Target: a DNA-binding transcriptional ArsR family regulator from Pseudomonadota.

Target sequence: MSDPFRALADESRRLLLDRLFAENGQSLVKLCDGLAMSRQAVSKHLAILEAANLIAVRKSGREKRHYLNPVPLAKIVRRWIGKFEDVRLVALLDTEAKPPIKRPSAPSRRRRLPASVR

Starting binder: GLEDYTEEDIENMSEEELAELAKEMFKKAIEEEEKIYKEKYGENAPSKDYFDIDLYVMERVIDSMSKNPLLVNAEFFRKLIKKYKKQ

Structure prediction before any mutation:
């Protein structure tokens, strides 16, 4: 599964997500409107976002509609909100029926931190 | 800014004002964590891009939450801001 961080690191992909934050369920044509990118470029970016699970795509007749998927974003949100709110709020943001995960005082970015830094 | 507001000011703010203040709070919190990582790990710290992405997400989600009264209300934001200010 593609890394949401890498998908979010691109400014054009964040621009497309911003459009979906403003209005969910847009077609490719609608998402291209007013952008300085070709439909081919936008389509490639949308494919990357879909592979990272940041959007979901649904067919409606002849059109594909693109929807923001909040699930990968929820992990980031839980980490930051959880620093200041107790377990109850973390449970409200978690759509799965399981207990909250123990929270270390600092976030872990597994592949980025050398083992010696503990 | 955030440090300029008393608890009384926060109690009287609208949900929209509180959402904006919460975004400022998370910006400060993310900057503080970035500084801690830089001090501890130096050149091996996560890049600024990682913290910028966290901020991007938090800002967009807070705006989205503030527009949906079924998800959150002003008291949710007040609790976050007050807890941040106490630490």
């Amino acid at each position: 599964m593609s890394d949401p961080f890498r998908a979010l690191a691109d400014e054009s992909r964040r621009l497309l997500l911003d459009r979906l934050f403003a209005e969910n369920g847009q077609s490719l044509v609608k998402l291209c409107d007013g952008l300085a990118m070709s439909r081919q470029a936008v389509s490639k970016h949308l494919a990357i976002l879909e592979a990272a699970n940041l959007i979901a795509v649904r067919k409606s007749g002849r059109e594909k509609r693109h929807y923001l998927n909040p699930v990968p974003l929820a992990k980031i949100v839980r980490r930051w909100i959880g620093k200041f709110e107790d377990v109850r709020l973390v449970a409200l943001l978690d759509t799965e029926a399981k207990p909250p995960i123990k929270r270390p005082s600092a976030p872990s970015r597994r592949r980025r931190l050398p083992a010696s830094v503990r | 800014g955030l440090e300029d507001y008393t608890e009384e000011d926060i109690e009287n703010m609208s949900e929209e004002e509180l959402a904006e203040l919460a975004k400022e709070m998370f910006k400060k919190a993310i900057e503080e964590e970035e500084k801690i990582y830089k001090e501890k790990y130096g050149e091996n710290a996560p890049s600024k891009d990682y913290f910028d992405i966290d901020l991007y997400v938090m800002e967009r989600v807070i705006d989205s939450m503030s527009k949906n009264p079924l998800l959150v209300n002003a008291e949710f934001f007040r609790k976050l801001i007050k807890k941040y200010k106490k630490q």

All structures and effects on binding here are computed predictions, not measurements.

## Design 1

Problem: Is E33R+V57L likely to strengthen the starting binder's binding?

Solution: No, it probably weakens it greatly. Binder Glu33 (helix 2) pairs with target Lys83, and Val57 (helix 3) rests against target Leu73 and Ile76. The variant has no reliable pose; charge repulsion or crowding could be responsible.

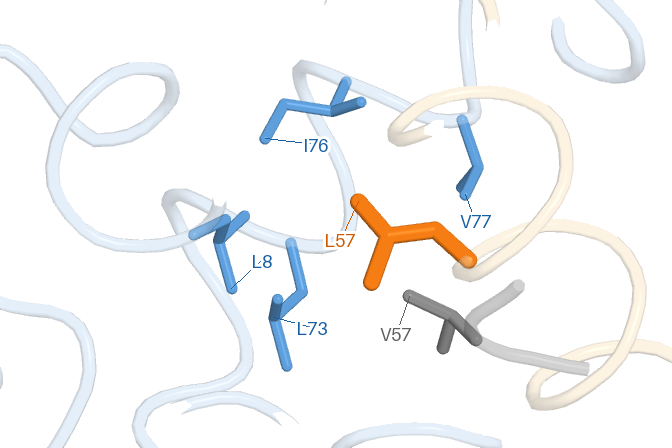
V57L near target Leu73 and Ile76, with the old side chain gray, the new orange and target residues blue. The close-ups each come from a single predicted structure, whose polar contacts are dashed; the description keeps to bonds found in a majority of the models.

## Design 2

Problem: What would you expect F26Y+K83V to do to binding?

Solution: Probably weaken it sharply. Binder Phe26 (helix 2) touches target Trp80, Ile81 and Phe84; in a shifted pose, tyrosine loses Ile81. Its hydroxyl may suit this greasy patch poorly. Val83 (helix 4) keeps lysine's contact with target Phe84.

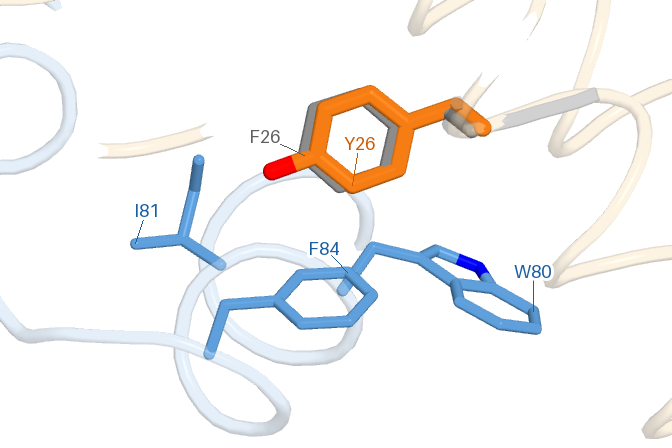
F26Y near target Trp80, Ile81 and Phe84.

## Design 3

Problem: Would the binder bind better or worse after A29V+V61I?

Solution: Better, by prediction. Binder Ala29 (helix 2) touches only target Phe84, while valine also reaches Trp80 and Lys83, plausibly filling spare room. Ile61 (helix 3) retains target Val77. The pose shifts, and binder Lys83 gains a hydrogen bond to target Phe84's backbone. This becomes the baseline.

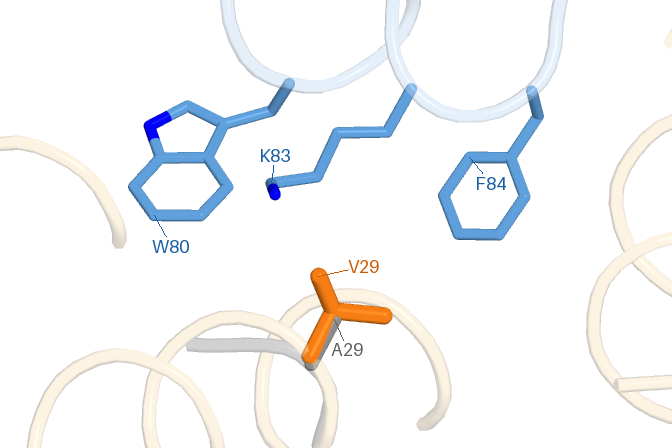
A29V near target Trp80, Lys83 and Phe84.

## Design 4

Problem: Does I53M+I61V hurt binding?

Solution: Yes, a large loss is predicted. Binder Ile53 (helix 3) covers target Phe5, Leu8 and Ala9; flexible methionine misses Ala9, perhaps fitting less snugly. The restored Val61 still meets target Val77.

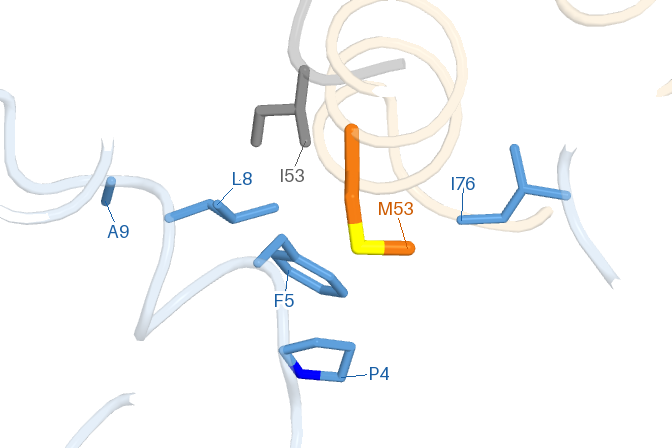
I53M near target Phe5, Leu8 and Ala9.

## Design 5

Problem: Is I30E+L80S likely to strengthen binding?

Solution: No, it probably weakens it severely. Binder Ile30 (helix 2) leans on target Trp80, while Leu80 (helix 4) grazes target Ile81, Phe84 and Glu85. No dependable pose emerges, possibly because both swaps put polar groups beside hydrophobic surface.

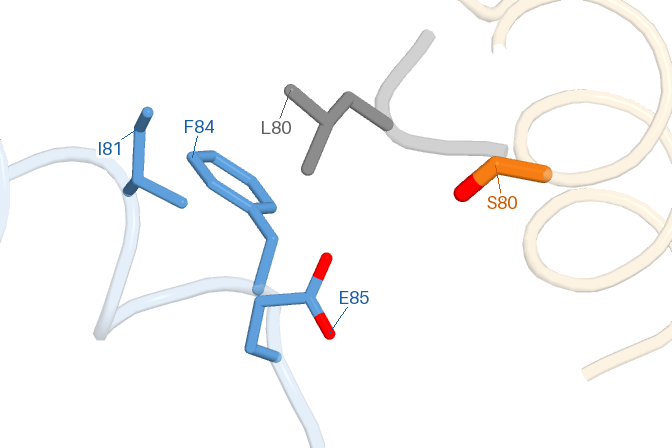
L80S, overlaid on the baseline pose, near target Ile81, Phe84 and Glu85.

## Design 6

Problem: What should Y56R+R60Y do to binding?

Solution: Probably weaken it greatly. On binder helix 3, Tyr56 hydrogen-bonds to target Asp18 and Arg14's backbone, while Arg60 pairs with Asp18 and touches Phe21. In a different pose, Tyr60 takes over those hydrogen bonds, but Arg56 finds no lasting partner. The lost salt bridge may matter.

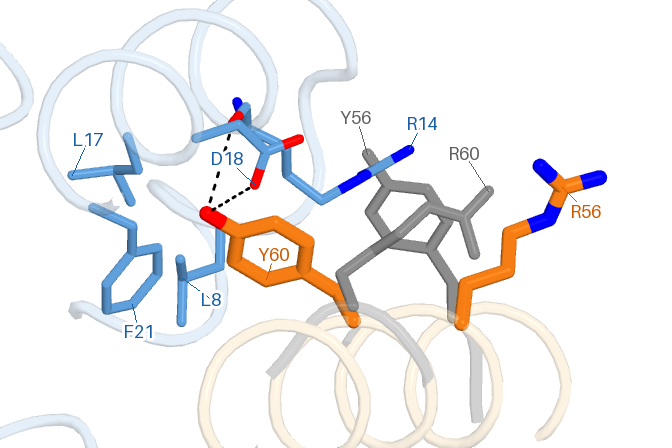
Y56R+R60Y near target Arg14, Asp18 and Phe21, with the old binder overlaid on the new pose.

## Design 7

Problem: Would the binder hold its target more or less tightly after M25Y+V57I?

Solution: Much less tightly, the prediction suggests. Binder Met25 (helix 2) touches target Phe84, and Val57 meets target Leu73 and Ile76. The bulkier variant cannot be placed reliably. As in design 1, position 57 may lack room, though neither design isolates it.

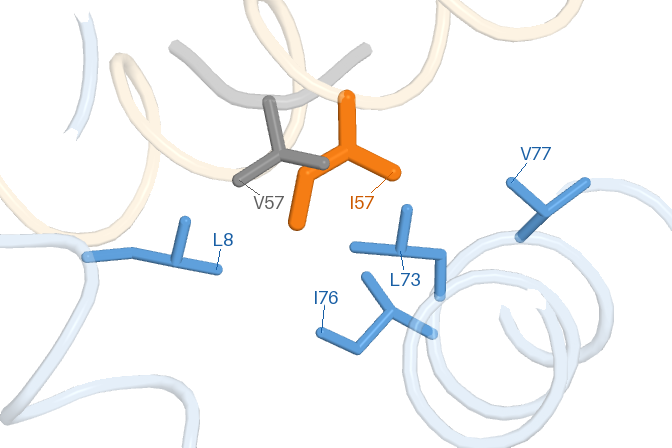
V57I near target Leu73, Ile76 and Val77.

## Design 8

Problem: Does I30L+K83Y hurt binding?

Solution: Yes, heavily, as modelled. Binder Leu30 keeps target Trp80. Tyr83 touches target Lys83 and Phe84 but lacks lysine's backbone hydrogen bond. The pose shifts, and binder Met25 and Phe26 lose hydrophobic contacts, a plausible cost.

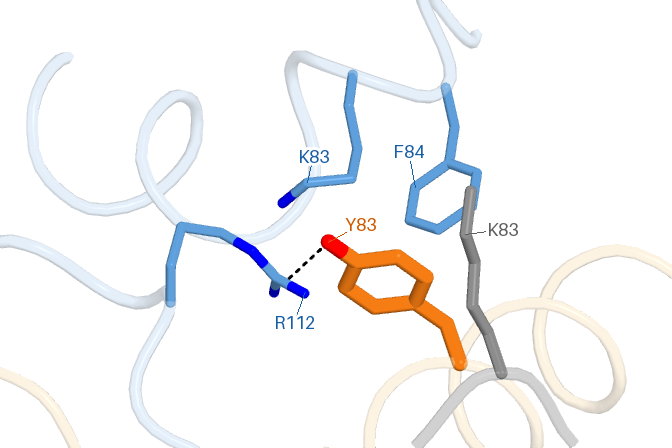
K83Y near target Lys83 and Phe84, with the old binder overlaid on the new pose.

## Design 9

Problem: Is Y37E+D54N likely to strengthen binding?

Solution: Yes, likely. Binder Tyr37 (helix 2) has no regular partner, whereas glutamate forms a salt bridge with target Arg79, as does Glu33 in the shifted pose. Asn54 (helix 3) gives up aspartate's bridge to Arg79 but keeps the hydrogen bond to target Trp80. Helix 2 may offer the better charge pairing. Both swaps join the baseline.

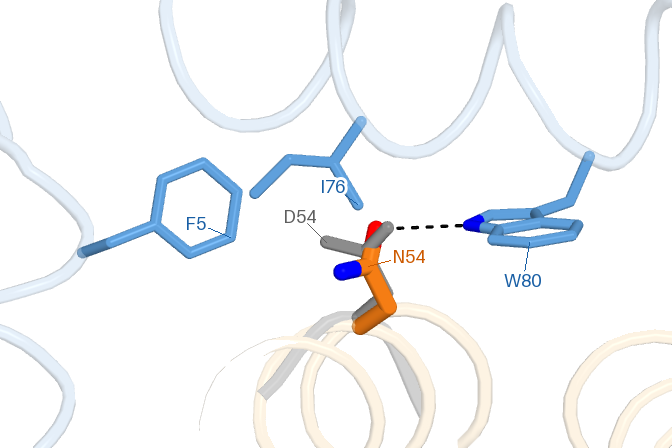
D54N near target Phe5, Ile76 and Trp80, with the old binder overlaid on the new pose.

## Design 10

Problem: What would you expect from M58Q+E75Y?

Solution: Probably far weaker binding. Binder Met58 (helix 3) spans target Val77, Trp80 and Ile81; glutamine keeps only Val77, and its amide seems ill suited to this oily surface. Position 75 (helix 4) makes no steady contact either way.

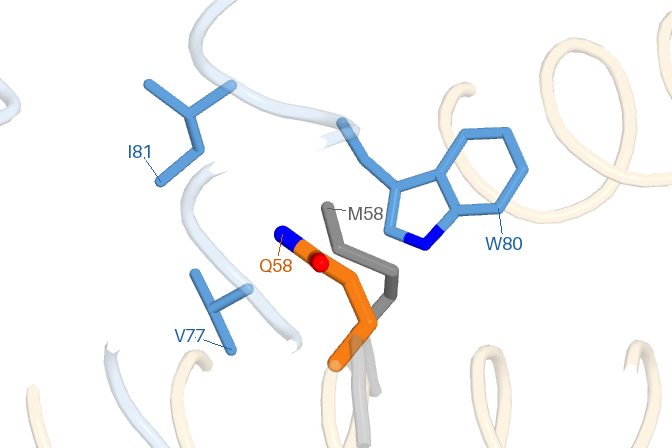
M58Q near target Val77, Trp80 and Ile81.

## Design 11

Problem: Would the binder bind better or worse after F26V+L80N?

Solution: Worse, as computed. Binder Val26 loses all of phenylalanine's contacts, presumably being too short. The pose shifts, and Asn80 touches target Phe84 where leucine touches Glu85.

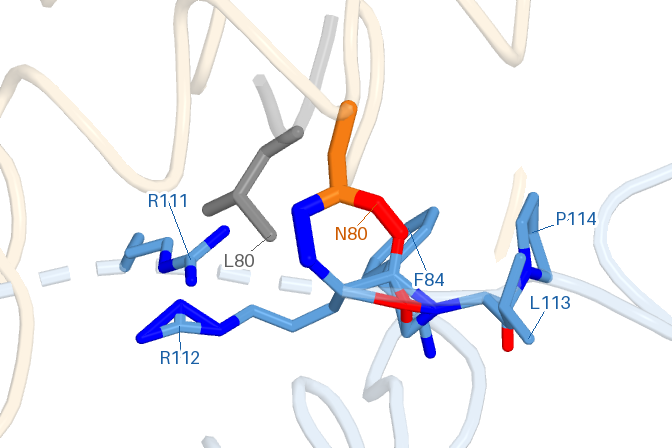
L80N near target Phe84, with the old binder overlaid on the new pose.

## Design 12

Problem: Does F51Y+N73P hurt binding?

Solution: No, it is predicted to help. Binder Phe51 (helix 3) lies against target Trp80, which tyrosine only brushes. Position 73 (helix 4) has no steady partner before or after. The contacts do not explain the gain. Both swaps enter the baseline.

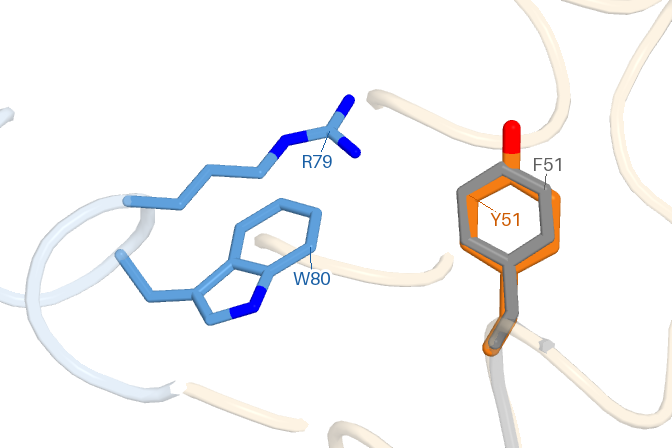
F51Y near target Arg79 and Trp80.

## Design 13

Problem: Is E33P+I61A likely to strengthen binding?

Solution: No, it probably weakens it greatly. Binder Pro33 forfeits glutamate's salt bridges to target Arg79 and Lys83, and may distort helix 2. Ile61 reaches target Leu73, Val77 and Leu93, whereas alanine just skims Val77. The pose shifts, and binder Glu37 also loses its bridge.

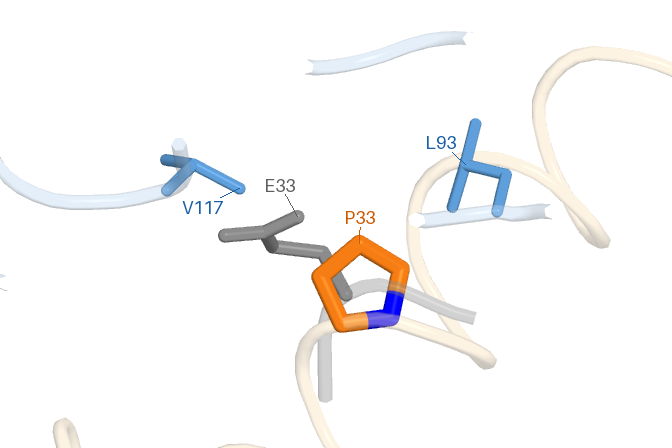
E33P with target Leu93 and Val117, the old binder overlaid on the new pose.

## Design 14

Problem: What should F26L+R60E do to binding?

Solution: Probably weaken it drastically. No trustworthy pose remains. Leucine removes binder Phe26's ring from the target's aromatic patch, and Glu60 may repel target Asp18, which arginine attracts.

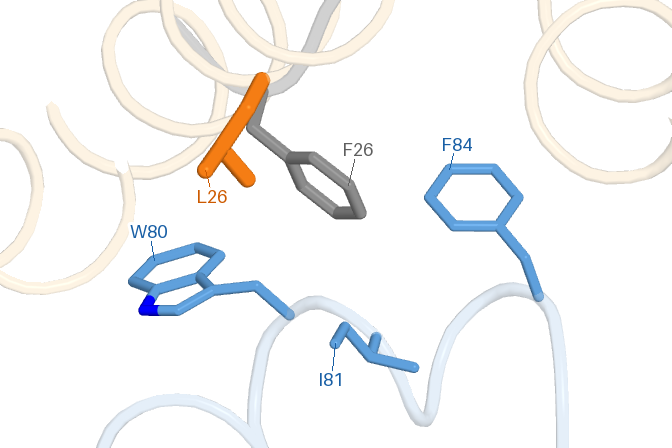
F26L, overlaid on the baseline pose, near target Trp80, Ile81 and Phe84.

## Design 15

Problem: With N54A+K83R, would the binder bind better or worse?

Solution: Worse, by prediction. Binder Ala54 still touches target Trp80 but loses asparagine's hydrogen bond to it and the contact with Phe5. Arg83 preserves lysine's interactions with target Phe84 and Glu85, so position 54 is the likelier cause.

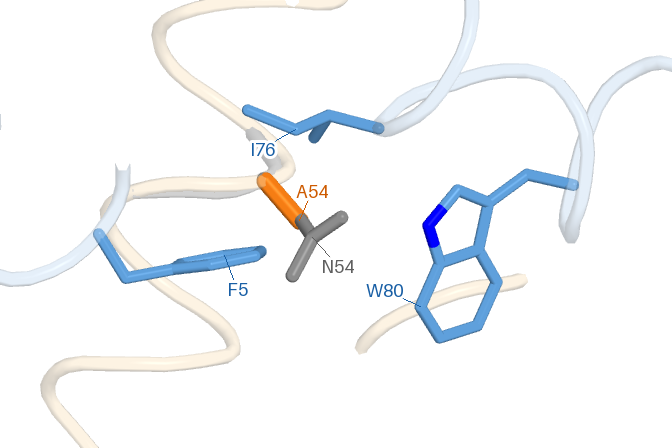
N54A near target Phe5, Ile76 and Trp80.

## Design 16

Problem: Does F26L+Y56F hurt binding?

Solution: Yes, the predicted loss is large. Binder Leu26 keeps target Trp80 but misses Ile81 and Phe84. Phe56 still lies against target Arg14 and Asp18 but, lacking a hydroxyl, hydrogen-bonds to neither. Both losses could contribute.

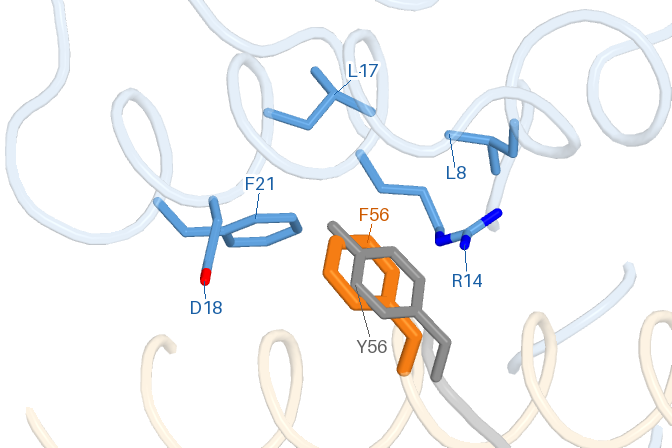
Y56F near target Arg14 and Asp18.

## Design 17

Problem: Is N54A+Y56F likely to strengthen binding?

Solution: No, it probably weakens it. Binder positions 54 and 56 keep some packing but lose their hydrogen bonds to target Trp80, Arg14 and Asp18. The drop is milder than in design 16, suggesting that F26L costs more than N54A.

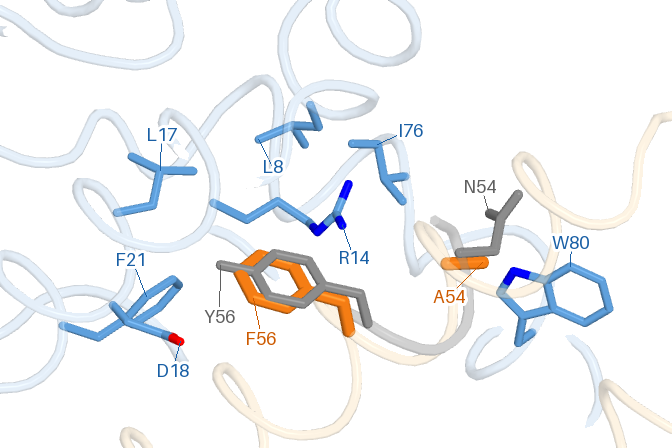
N54A+Y56F near target Arg14, Asp18 and Trp80.

## What this target wants

The best binder is design 12, carrying A29V+Y37E+F51Y+D54N+V61I+N73P. It has a confidently modelled interface and is predicted to bind far better than the start.

Final sequence: GLEDYTEEDIENMSEEELAELAKEMFKKVIEEEEKIEKEKYGENAPSKDYYDINLYVMERIIDSMSKNPLLVPAEFFRKLIKKYKKQ

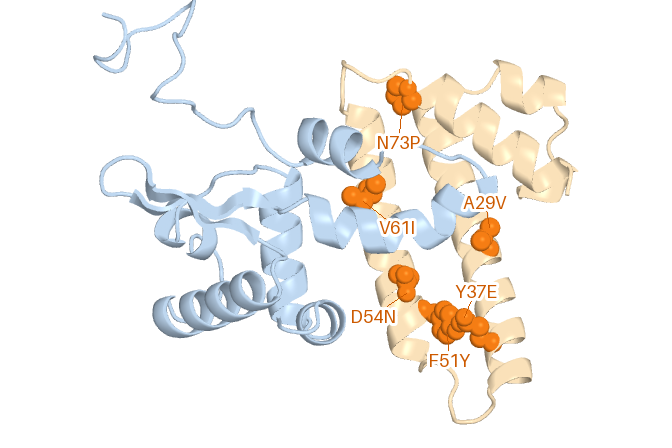
The final complex, with the target pale blue, the binder pale orange and changed side chains as orange spheres.

Swaps come in pairs, so individual preferences are inferences. The predictions favor hydrophobic cover over target Trp80, Ile81 and Phe84, supplied by binder Phe26, Val29, Ile30 and Met58. Along helix 3, they favor Ile53 against target Phe5, Leu8 and Ala9, compact Val57 against Leu73 and Ile76, and Ile61 against Leu73, Val77 and Leu93.

Around this core, they favor matched polar groups: binder Glu33 and Glu37 facing target Arg79, Asn54 bonding to Trp80, Tyr56's hydroxyl and Arg60's charge facing Asp18, and a basic side chain at binder position 83 beside target Phe84 and Glu85.

They disfavor replacing binder Phe26, enlarging Val57, shrinking Ile61, making hydrophobic contacts polar, reversing the charge at 33 or 60, placing proline at 33, and removing the hydrogen-bonding groups at 54 and 56.